# Editing a nanobody against a bacterial response regulator

The starting design is a 116-residue nanobody that sits against helices and neighbouring loops of its target, a response regulator from Pseudomonadota.

Target sequence: MNDVTEYCSIKEASQMLGVSPKTVQLWVEKGSLRAWKTAGGHRRVIRESVNALIKARNQRADSNGVSGSARREPGMHVLIVEDEEALRRLYEFNVRQWASAIQVDSAKDGFEALLRIGKTKPDVMITDLSMPGMDGFKMLRRLSELGELGSMLVIVVTSYDSEAIQNLGRLPDGVHVFEKPAPFKSIRQLVMDAMSENRPLSR

Starting nanobody: EVQLVESGGGQVETGGSLRLSCQASGSISSIQLAAWFRQRPGKEREFVATIEYADNFTTYGSSVKGRFTISRDNAKSTVYLQMNSLKPEDTAVYYCYALYGPDESWGQGTQVTVSS

Predicted starting complex, target first:
Amino acid sequence: MNDVTEYCSIKEASQMLGVSPKTVQLWVEKGSLRAWKTAGGHRRVIRESVNALIKARNQRADSNGVSGSARREPGMHVLIVEDEEALRRLYEFNVRQWASAIQVDSAKDGFEALLRIGKTKPDVMITDLSMPGMDGFKMLRRLSELGELGSMLVIVVTSYDSEAIQNLGRLPDGVHVFEKPAPFKSIRQLVMDAMSENRPLSR
Amino acid sequence: EVQLVESGGGQVETGGSLRLSCQASGSISSIQLAAWFRQRPGKEREFVATIEYADNFTTYGSSVKGRFTISRDNAKSTVYLQMNSLKPEDTAVYYCYALYGPDESWGQGTQVTVSS
């Protein structure tokens, strides 16, 4: 009884997930976190749902999605993280042209991106660093702490030059950085090269 | 391959209007989306507007929404940017962009200067 019905507050869930209380509430409203509303109108978040989200992200994404070429059917999954809707839509269009079977998902900020990474286990993430709320630096640091970066090709597209990036915060090892406007020819080549190393039948 | 040529740039006073044109040639039937970007002095190239060819769905950057309108004339293979209520901060080189299959093309750019 206690473990199934154990709850935490919005504030407590916020601290556990590293996000704002407003973001926790949005995740409850979207169904990404389970919660009950008390008679007084307060939300009681199911602790198990918070822990499950953290745990799913702490698992090195089961690399089996990368180890077998058959596991990439129905194709590569790309997550785009960009706060400006119009630019996010442009990036989605570009990536969908790379191959007919690419699944494209998007997030408008780092908080949504973390949730989607836990649910969809993308093969590739293309992200901006400068976003309201949880910016790209915070998002990438959290992913590194959760052990999620090793299972995913991470590509940053940013207006910051390399000196500015070092001054604003260190990016985790293995992250690829490009300057805006997004050089999609170069990004596509990087992605296709990385994926073909895991698909020896790429003729 | 798609080649893009912009025209219609020039000098205009604050509050004025200009219409930019981008004429496409080459493999134009493969174009799926066109866009305008701009590069303000000392700044990187930034997004302005898009139009998706399938249904003419348009989107705009926040700094130009309500003032600029992207449109296309399929018969002329031309994409337009109608710029109204121009401000000095709209001074930039404006670039046309097209997406076709997995490839993209950029125009050479056209200068817009908005004087006070």
């Amino acid at each position: 009884m206690n473990d199934v019905t154990e709850y935490c507050s919005i504030k407590e869930a916020s601290q556990m997930l590293g996000v704002s209380p407003k973001t926790v509430q949005l995740w409850v409203e979207k169904g990404s976190l389970r919660a009950w509303k008390t008679a007084g109108g307060h939300r009681r978040v199911i602790r198990e749902s918070v822990n499950a989200l953290i745990k799913a992200r702490n698992q090195r994404a089961d690399s089996n999605g990368v180890s077998g070429s058959a596991r990439r059917e129905p194709g590569m999954h790309v997550l785009i993280v960009e706060d400006e809707e119009a630019l996010r839509r442009l990036y989605e269009f570009n990536v969908r042209q790379w191959a007919s079977a690419i699944q494209v998902d998007s997030a408008k900020d780092g908080f949504e991106a973390l949730l989607r990474i836990g649910k969809t286990k993308p093969d590739v993430m293309i992200t901006d660093l400068s976003m309201p709320g949880m910016d790209g630096f915070k998002m990438l640091r959290r992913l590194s702490e959760l052990g999620e970066l090793g299972s995913m090709l991470v590509i940053v597209v940013t207006s910051y030059d390399s000196e500015a990036i070092q001054n604003l915060g260190r990016l985790p090892d293995g992250v690829h950085v490009f300057e805006k406007p997004a050089p999609f020819k170069s990004i596509r080549q990087l992605v296709m090269d990385a994926m073909s190393e895991n698909r020896p039948l790429s003729r | 391959e798609v080649q893009l040529v912009e025209s219609g740039g020039g000098q205009v006073e604050t509050g004025g209007s200009l219409r930019l044109s981008c004429q496409a040639s080459g493999s134009i039937s493969s174009i799926q989306l066109a866009a305008w970007f701009r590069q303000r002095p000392g700044k990187e190239r930034e997004f302005v507007a898009t139009i998706e060819y399938a249904d003419n769905f348009t989107t705009y950057g926040s700094s130009v929404k309500g003032r600029f309108t992207i449109s296309r004339d399929n018969a002329k293979s031309t994409v337009y940017l109608q710029m109204n209520s121009l401000k000095p901060e709209d001074t930039a080189v404006y670039y046309c962009y097209a997406l076709y299959g997995p490839d993209e093309s950029w125009g050479q750019g056209t200068q817009v200067t908005v004087s006070s």

Every structure and binding outcome here comes from prediction, and none from measurement. Numbering runs sequentially along each chain, without an antibody scheme.

The binder's Leu33, Phe37, Phe47 and Leu99 cover a helical patch around target Leu90 and Phe93. Binder Glu52 and Asp103 form salt bridges with target Arg89 and Arg188, respectively. Each step edits the parent sequence, meaning the best binder so far.

## Step 1: p.Gly101His

Problem: Gly101, in the binder's CDR3 loop, grazes target Gln97. Is p.Gly101His tolerated without loss of predicted affinity?

Solution: No, much predicted affinity is lost, and the edit is dropped. The variant has no reliable pose. This position may need glycine's small size or backbone freedom.

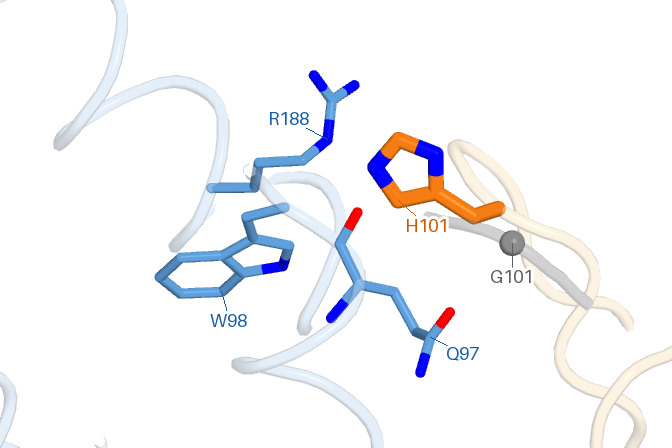
The p.Gly101His edit (old side chain gray, new orange) beside target Gln97, Trp98 and Arg188 (blue). These views use one predicted model apiece and draw its polar contacts as dashes; the text follows the consensus of the predictions, so the two can differ.

## Step 2: p.Gln32Lys

Problem: Gln32 in CDR1 hydrogen-bonds to target Gln97. Would p.Gln32Lys be a step backward for predicted binding?

Solution: No, it is a predicted step forward and joins the parent sequence. Lys32 lies against target Phe93, and binder Thr50 gains contact with target Leu90. Lysine's long hydrocarbon stem plausibly suits the aromatic ring.

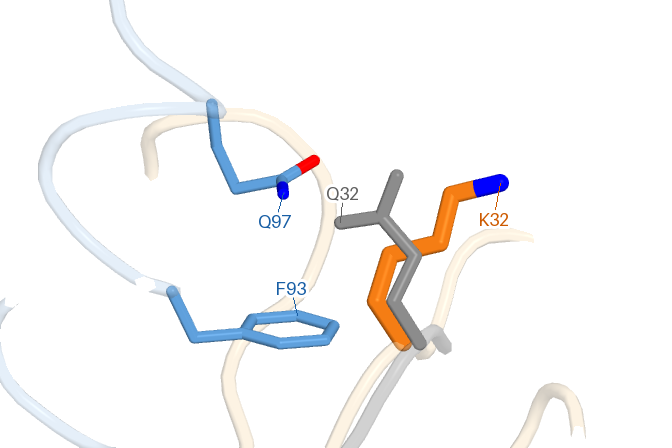
The p.Gln32Lys edit with target Phe93 and Gln97.

## Step 3: p.Leu33Tyr

Problem: Leu33 in CDR1 rests on target Leu90 and Phe93. Label p.Leu33Tyr as gain, loss or neutral for predicted binding.

Solution: A large predicted loss, so Leu33 stays. No convincing complex emerges, perhaps because tyrosine's rigid ring and hydroxyl fit this hydrophobic patch poorly.

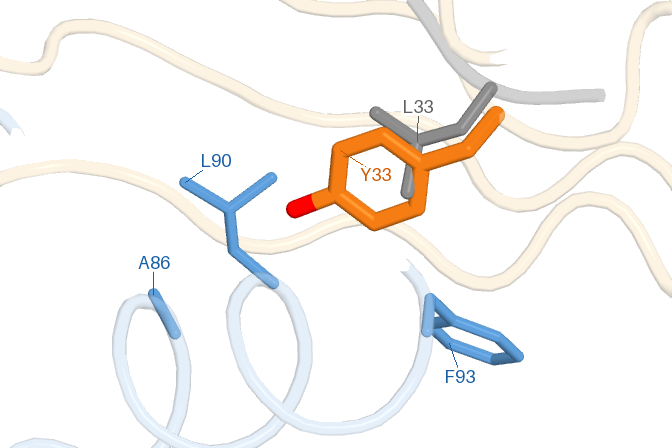
The p.Leu33Tyr edit with target Ala86, Leu90 and Phe93.

## Step 4: p.Glu104Trp

Problem: In the parent sequence, Glu104 of CDR3 leans on target Phe184 and hydrogen-bonds to its backbone. Is p.Glu104Trp tolerated without loss of modelled affinity?

Solution: No, modelled affinity falls sharply, and Glu104 remains. The variant cannot be placed with confidence. Tryptophan adds bulk and removes the carboxylate that probably anchors the loop.

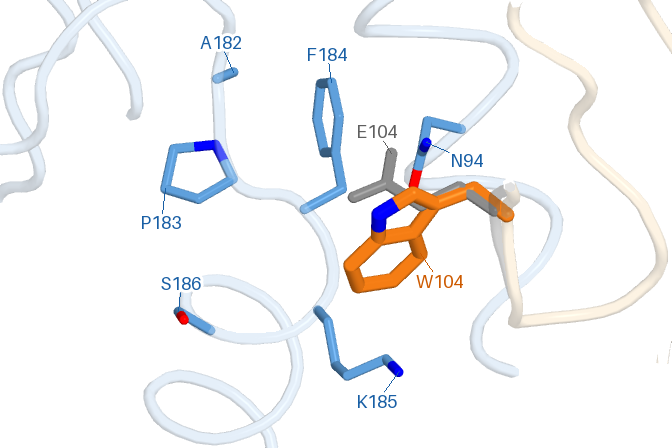
The p.Glu104Trp variant overlaid on the parent's pose, near target Pro183, Phe184 and Lys185.

## Step 5: p.Ile28Thr

Problem: Ile28 in CDR1 makes no consistent target contact. Would p.Ile28Thr set predicted binding back?

Solution: No, the prediction is more like standing still, and the parent sequence is retained. Thr28 also stays clear of the target, which likely explains the indifference.

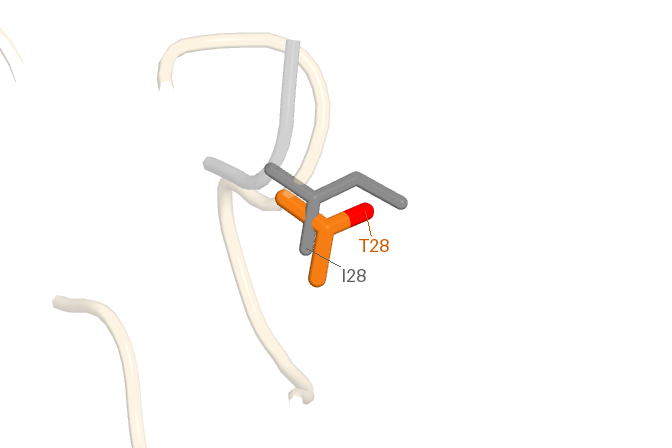
The p.Ile28Thr edit, with no target residue close enough to draw.

## Step 6: p.Pro102Val

Problem: Pro102 in CDR3 sits against target Arg188. Is p.Pro102Val a gain, a loss or neutral for computed binding?

Solution: A computed gain, which is carried forward. Val102 still meets target Arg188. Binder Asp103 loses its salt bridge to that arginine, while binder Glu104 adds a hydrogen bond to the backbone of target Lys185. Removing proline's ring may let the loop settle more favorably.

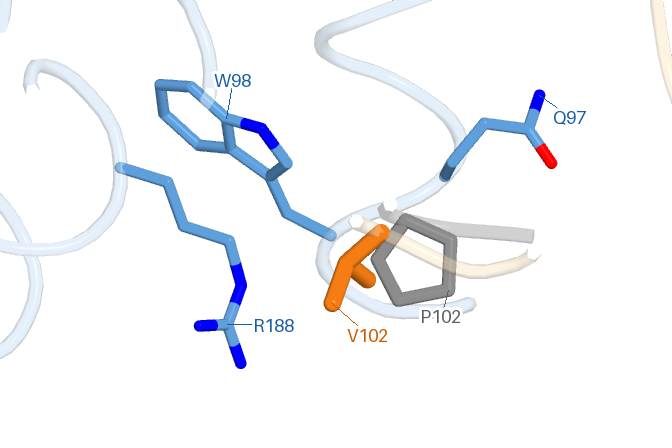
The p.Pro102Val edit with target Gln97, Trp98 and Arg188.

## Step 7: p.Glu104Met

Problem: Binder Glu104 now hydrogen-bonds to the target backbone at Phe184 and Lys185. Does predicted affinity survive p.Glu104Met?

Solution: No, predicted affinity drops steeply, and the edit is discarded. No dependable pose results. Methionine is long and flexible like glutamate but presumably cannot replace its hydrogen bonds.

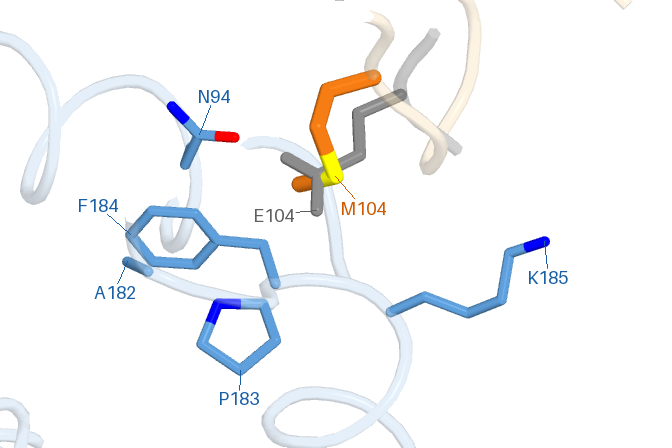
The p.Glu104Met edit with target Asn94, Phe184 and Lys185.

## Step 8: p.Asp103Tyr

Problem: Asp103 in CDR3 now only brushes target Lys185. Would p.Asp103Tyr be a step backward in the model?

Solution: Yes, modelled binding worsens, so Asp103 stays. Tyr103 finds no lasting contact, and binder Glu104 loses its packing against target Phe184 and its bond to target Lys185. Aspartate may help position its neighbour.

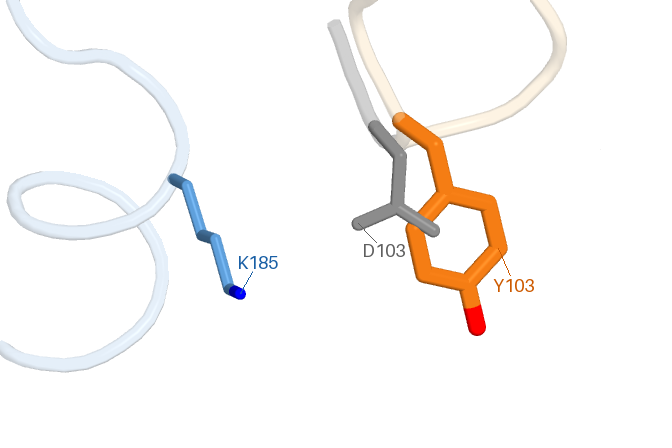
The p.Asp103Tyr edit with target Lys185.

## Step 9: p.Tyr97Phe

Problem: Tyr97 in CDR3 hydrogen-bonds to target Asn94. Label p.Tyr97Phe as a predicted gain, loss or neutral change.

Solution: A large predicted loss, and tyrosine is kept. Phe97 contacts target Leu90 and Phe184 but lacks the hydrogen bond. Binder Thr59 gains contact with target Ala86, while binder Thr50 leaves target Leu90. Since only a hydroxyl is removed, its bond is probably important.

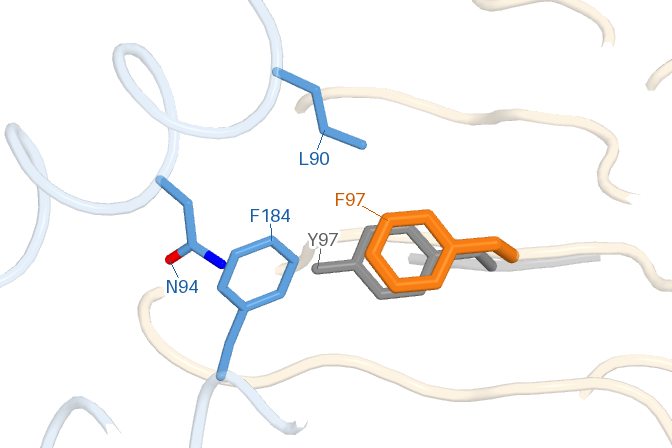
The p.Tyr97Phe edit with target Leu90, Asn94 and Phe184.

## Step 10: p.Leu33Ser

Problem: Binder Leu33 still covers target Leu90 and Phe93. Is p.Leu33Ser tolerated without loss of expected affinity?

Solution: No, expected affinity is far lower, and the edit is rejected. The pose becomes uncertain. Small, polar serine likely leaves the hydrophobic patch uncovered.

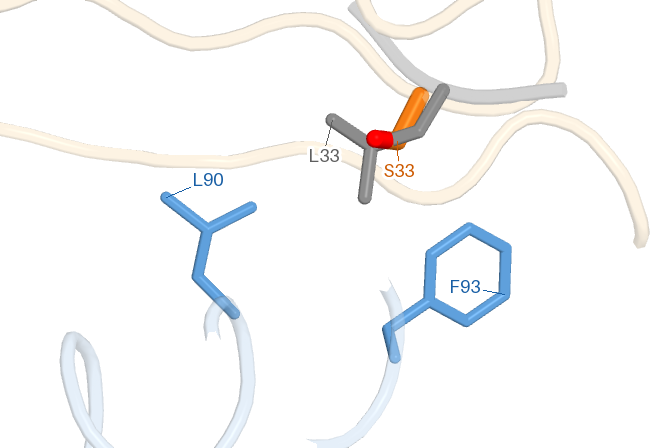
The p.Leu33Ser edit with target Leu90 and Phe93.

## Step 11: p.Glu104Leu

Problem: Binder Glu104 combines packing against target Phe184 with hydrogen bonds to the target backbone. Would p.Glu104Leu move predicted binding backward?

Solution: Yes, predicted binding worsens greatly, so glutamate stays. Leu104 retains the packing without the hydrogen bonds, and binder Thr59 gains contact with target Ala86. Together with tryptophan and methionine, this suggests that hydrophobic contact cannot replace the carboxylate.

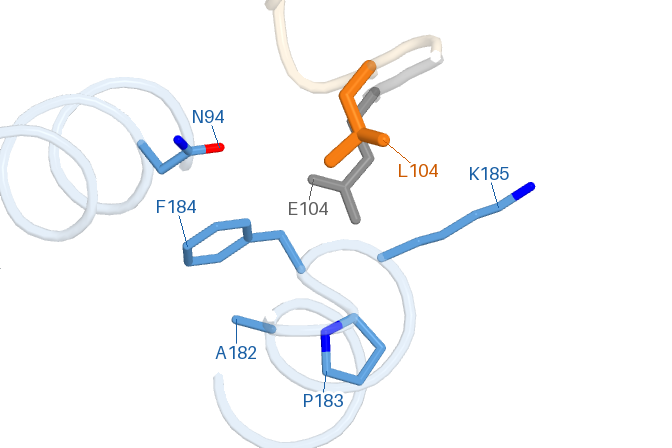
The p.Glu104Leu edit with target Asn94, Phe184 and Lys185.

## Step 12: p.Gly101Leu

Problem: Binder Gly101 has only glancing contact with target Gln97. Classify p.Gly101Leu as gain, loss or neutral for modelled binding.

Solution: A modelled loss, and glycine remains. Leu101 scarcely reaches target Gln97, and binder Glu104 loses its bond to target Lys185. As with histidine, a side chain here may distort the loop.

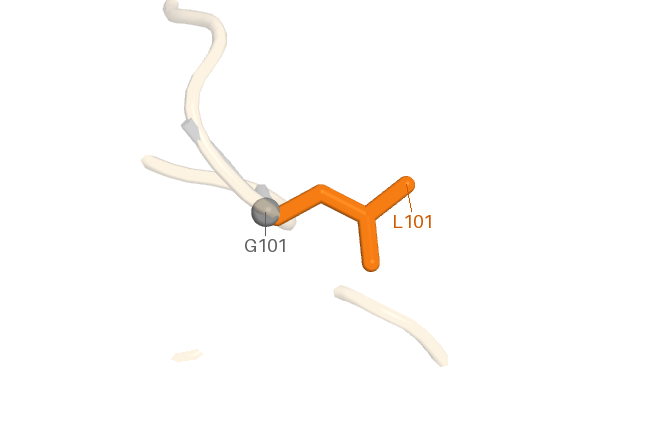
The p.Gly101Leu edit, with no target residue drawn.

## Step 13: p.Thr59Phe

Problem: Thr59 in CDR2 skims target Ala86 and Arg89. Is p.Thr59Phe tolerated without loss of computed affinity?

Solution: No, computed affinity declines, and the edit is dropped. Phe59 presses against both target residues, but binder Thr50 loses contact with target Leu90. The ring may gain its contacts at the expense of nearby packing.

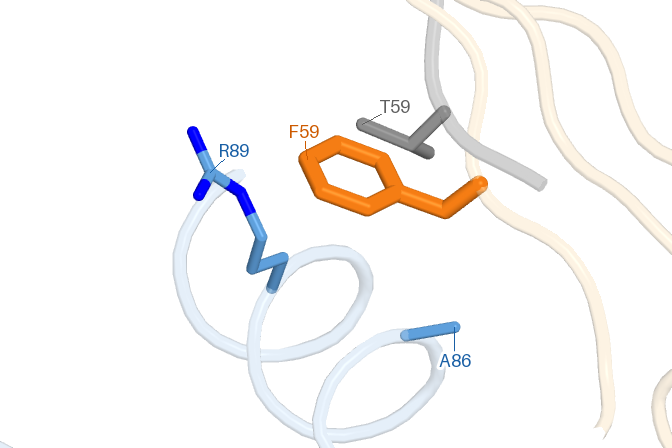
The p.Thr59Phe edit with target Ala86 and Arg89.

## Step 14: p.Ala34Val

Problem: Ala34 in CDR1 has no persistent target contact. Would p.Ala34Val be a predicted step backward?

Solution: No, predicted binding improves, and the edit enters the parent sequence. Val34 does not engage the target either, although binder Val102 now reaches target Gln97. Direct contacts do not explain the gain; better packing within the nanobody is one possibility.

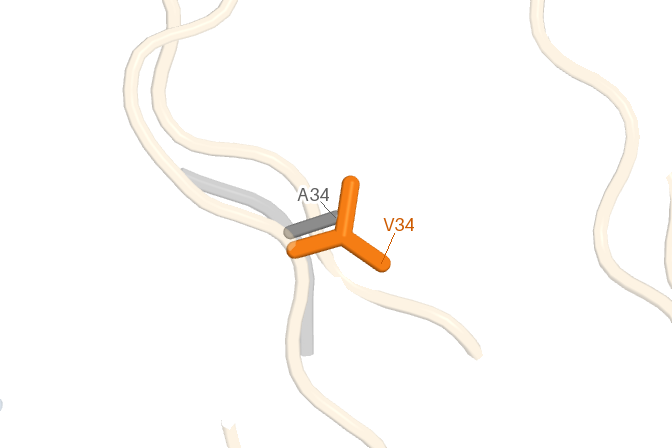
The p.Ala34Val edit, with no target residue within drawing range.

## Step 15: p.Leu33Ser

Problem: Now beside Val34, binder Leu33 still rests on target Leu90 and Phe93. Label p.Leu33Ser in this setting as gain, loss or neutral for predicted binding.

Solution: Again a large predicted loss, with no trustworthy pose, so leucine stays. The neighbouring valine apparently cannot compensate for the missing hydrophobic contact.

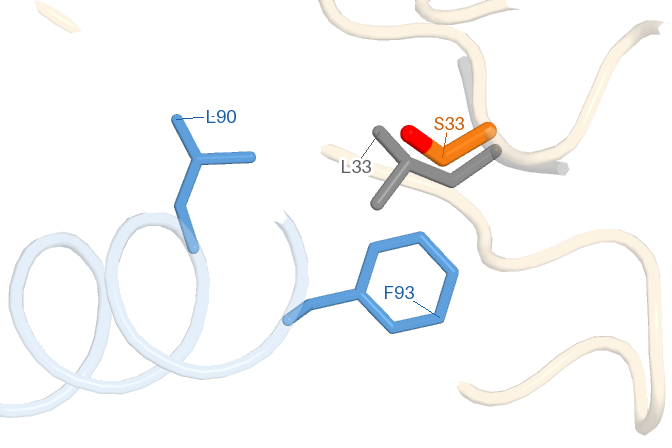
The p.Leu33Ser edit beside target Leu90 and Phe93.

## Step 16: p.Asp55Asn

Problem: Asp55 in CDR2 has no regular partner on the target. Is p.Asp55Asn tolerated without loss of predicted affinity?

Solution: Yes, predicted affinity is about unchanged, though the edit is not adopted. Asn55 also lacks a partner, so this charge seems to matter little.

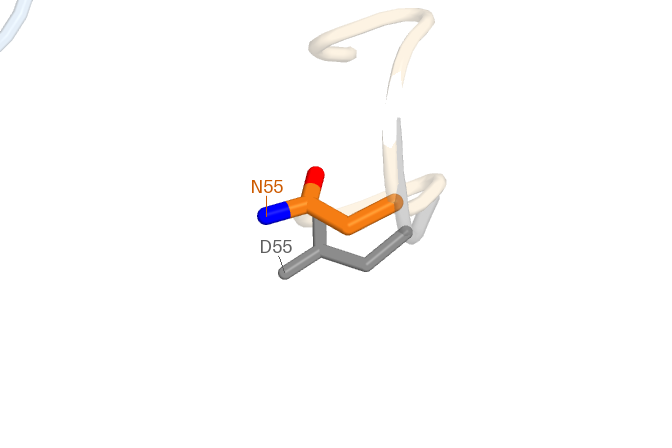
The p.Asp55Asn edit, with no target residue near enough to show.

## Step 17: p.Phe57Ile

Problem: Phe57 in CDR2 lies against target Arg89. Would p.Phe57Ile set modelled binding back?

Solution: No, modelled binding roughly holds still, and the parent sequence stands. Ile57 only grazes target Arg89, suggesting that the ring's contact contributes little.

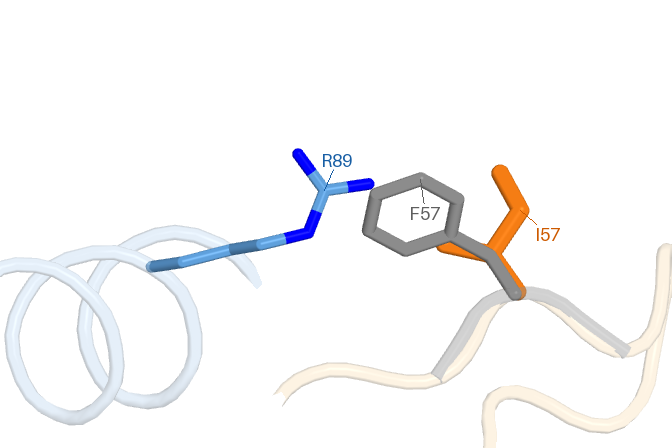
The p.Phe57Ile edit with target Arg89.

## The resulting design: p.Gln32Lys, p.Ala34Val and p.Pro102Val

The best design carries these three edits and is predicted to bind far better than the start, in a confidently modelled pose.

Final nanobody: EVQLVESGGGQVETGGSLRLSCQASGSISSIKLVAWFRQRPGKEREFVATIEYADNFTTYGSSVKGRFTISRDNAKSTVYLQMNSLKPEDTAVYYCYALYGVDESWGQGTQVTVSS

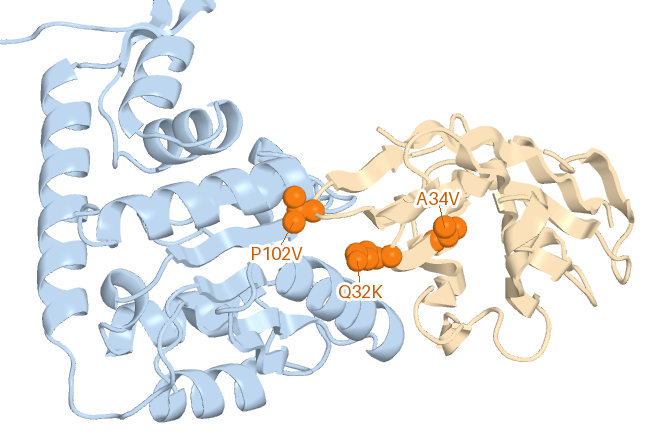
The final complex, with the target pale blue, the binder pale orange and the changed side chains as orange spheres.

## What this target wants from a binder

The predictions favor well-fitted nonpolar cover for target Leu90 and Phe93, supplied by binder Leu33, Phe37, Phe47, Thr50, Leu99 and probably the stem of Lys32. They also favor precise polar partners: binder Tyr97 for target Asn94, and binder Glu104 for the target backbone at Phe184 and Lys185. Binder Glu44, Glu52 and Trp106 meet target Ser159, Arg89 and Pro181, respectively, but are untested.

On the binder, the predictions prefer valine at 34 and 102, glycine at 101 and aspartate at 103, while the edits tried at 28, 55 and 57 make little difference. They disfavor tyrosine or serine at 33, phenylalanine at 59, removal of the hydroxyl at 97, bulky residues at 101 or 103, and hydrophobic replacements for Glu104.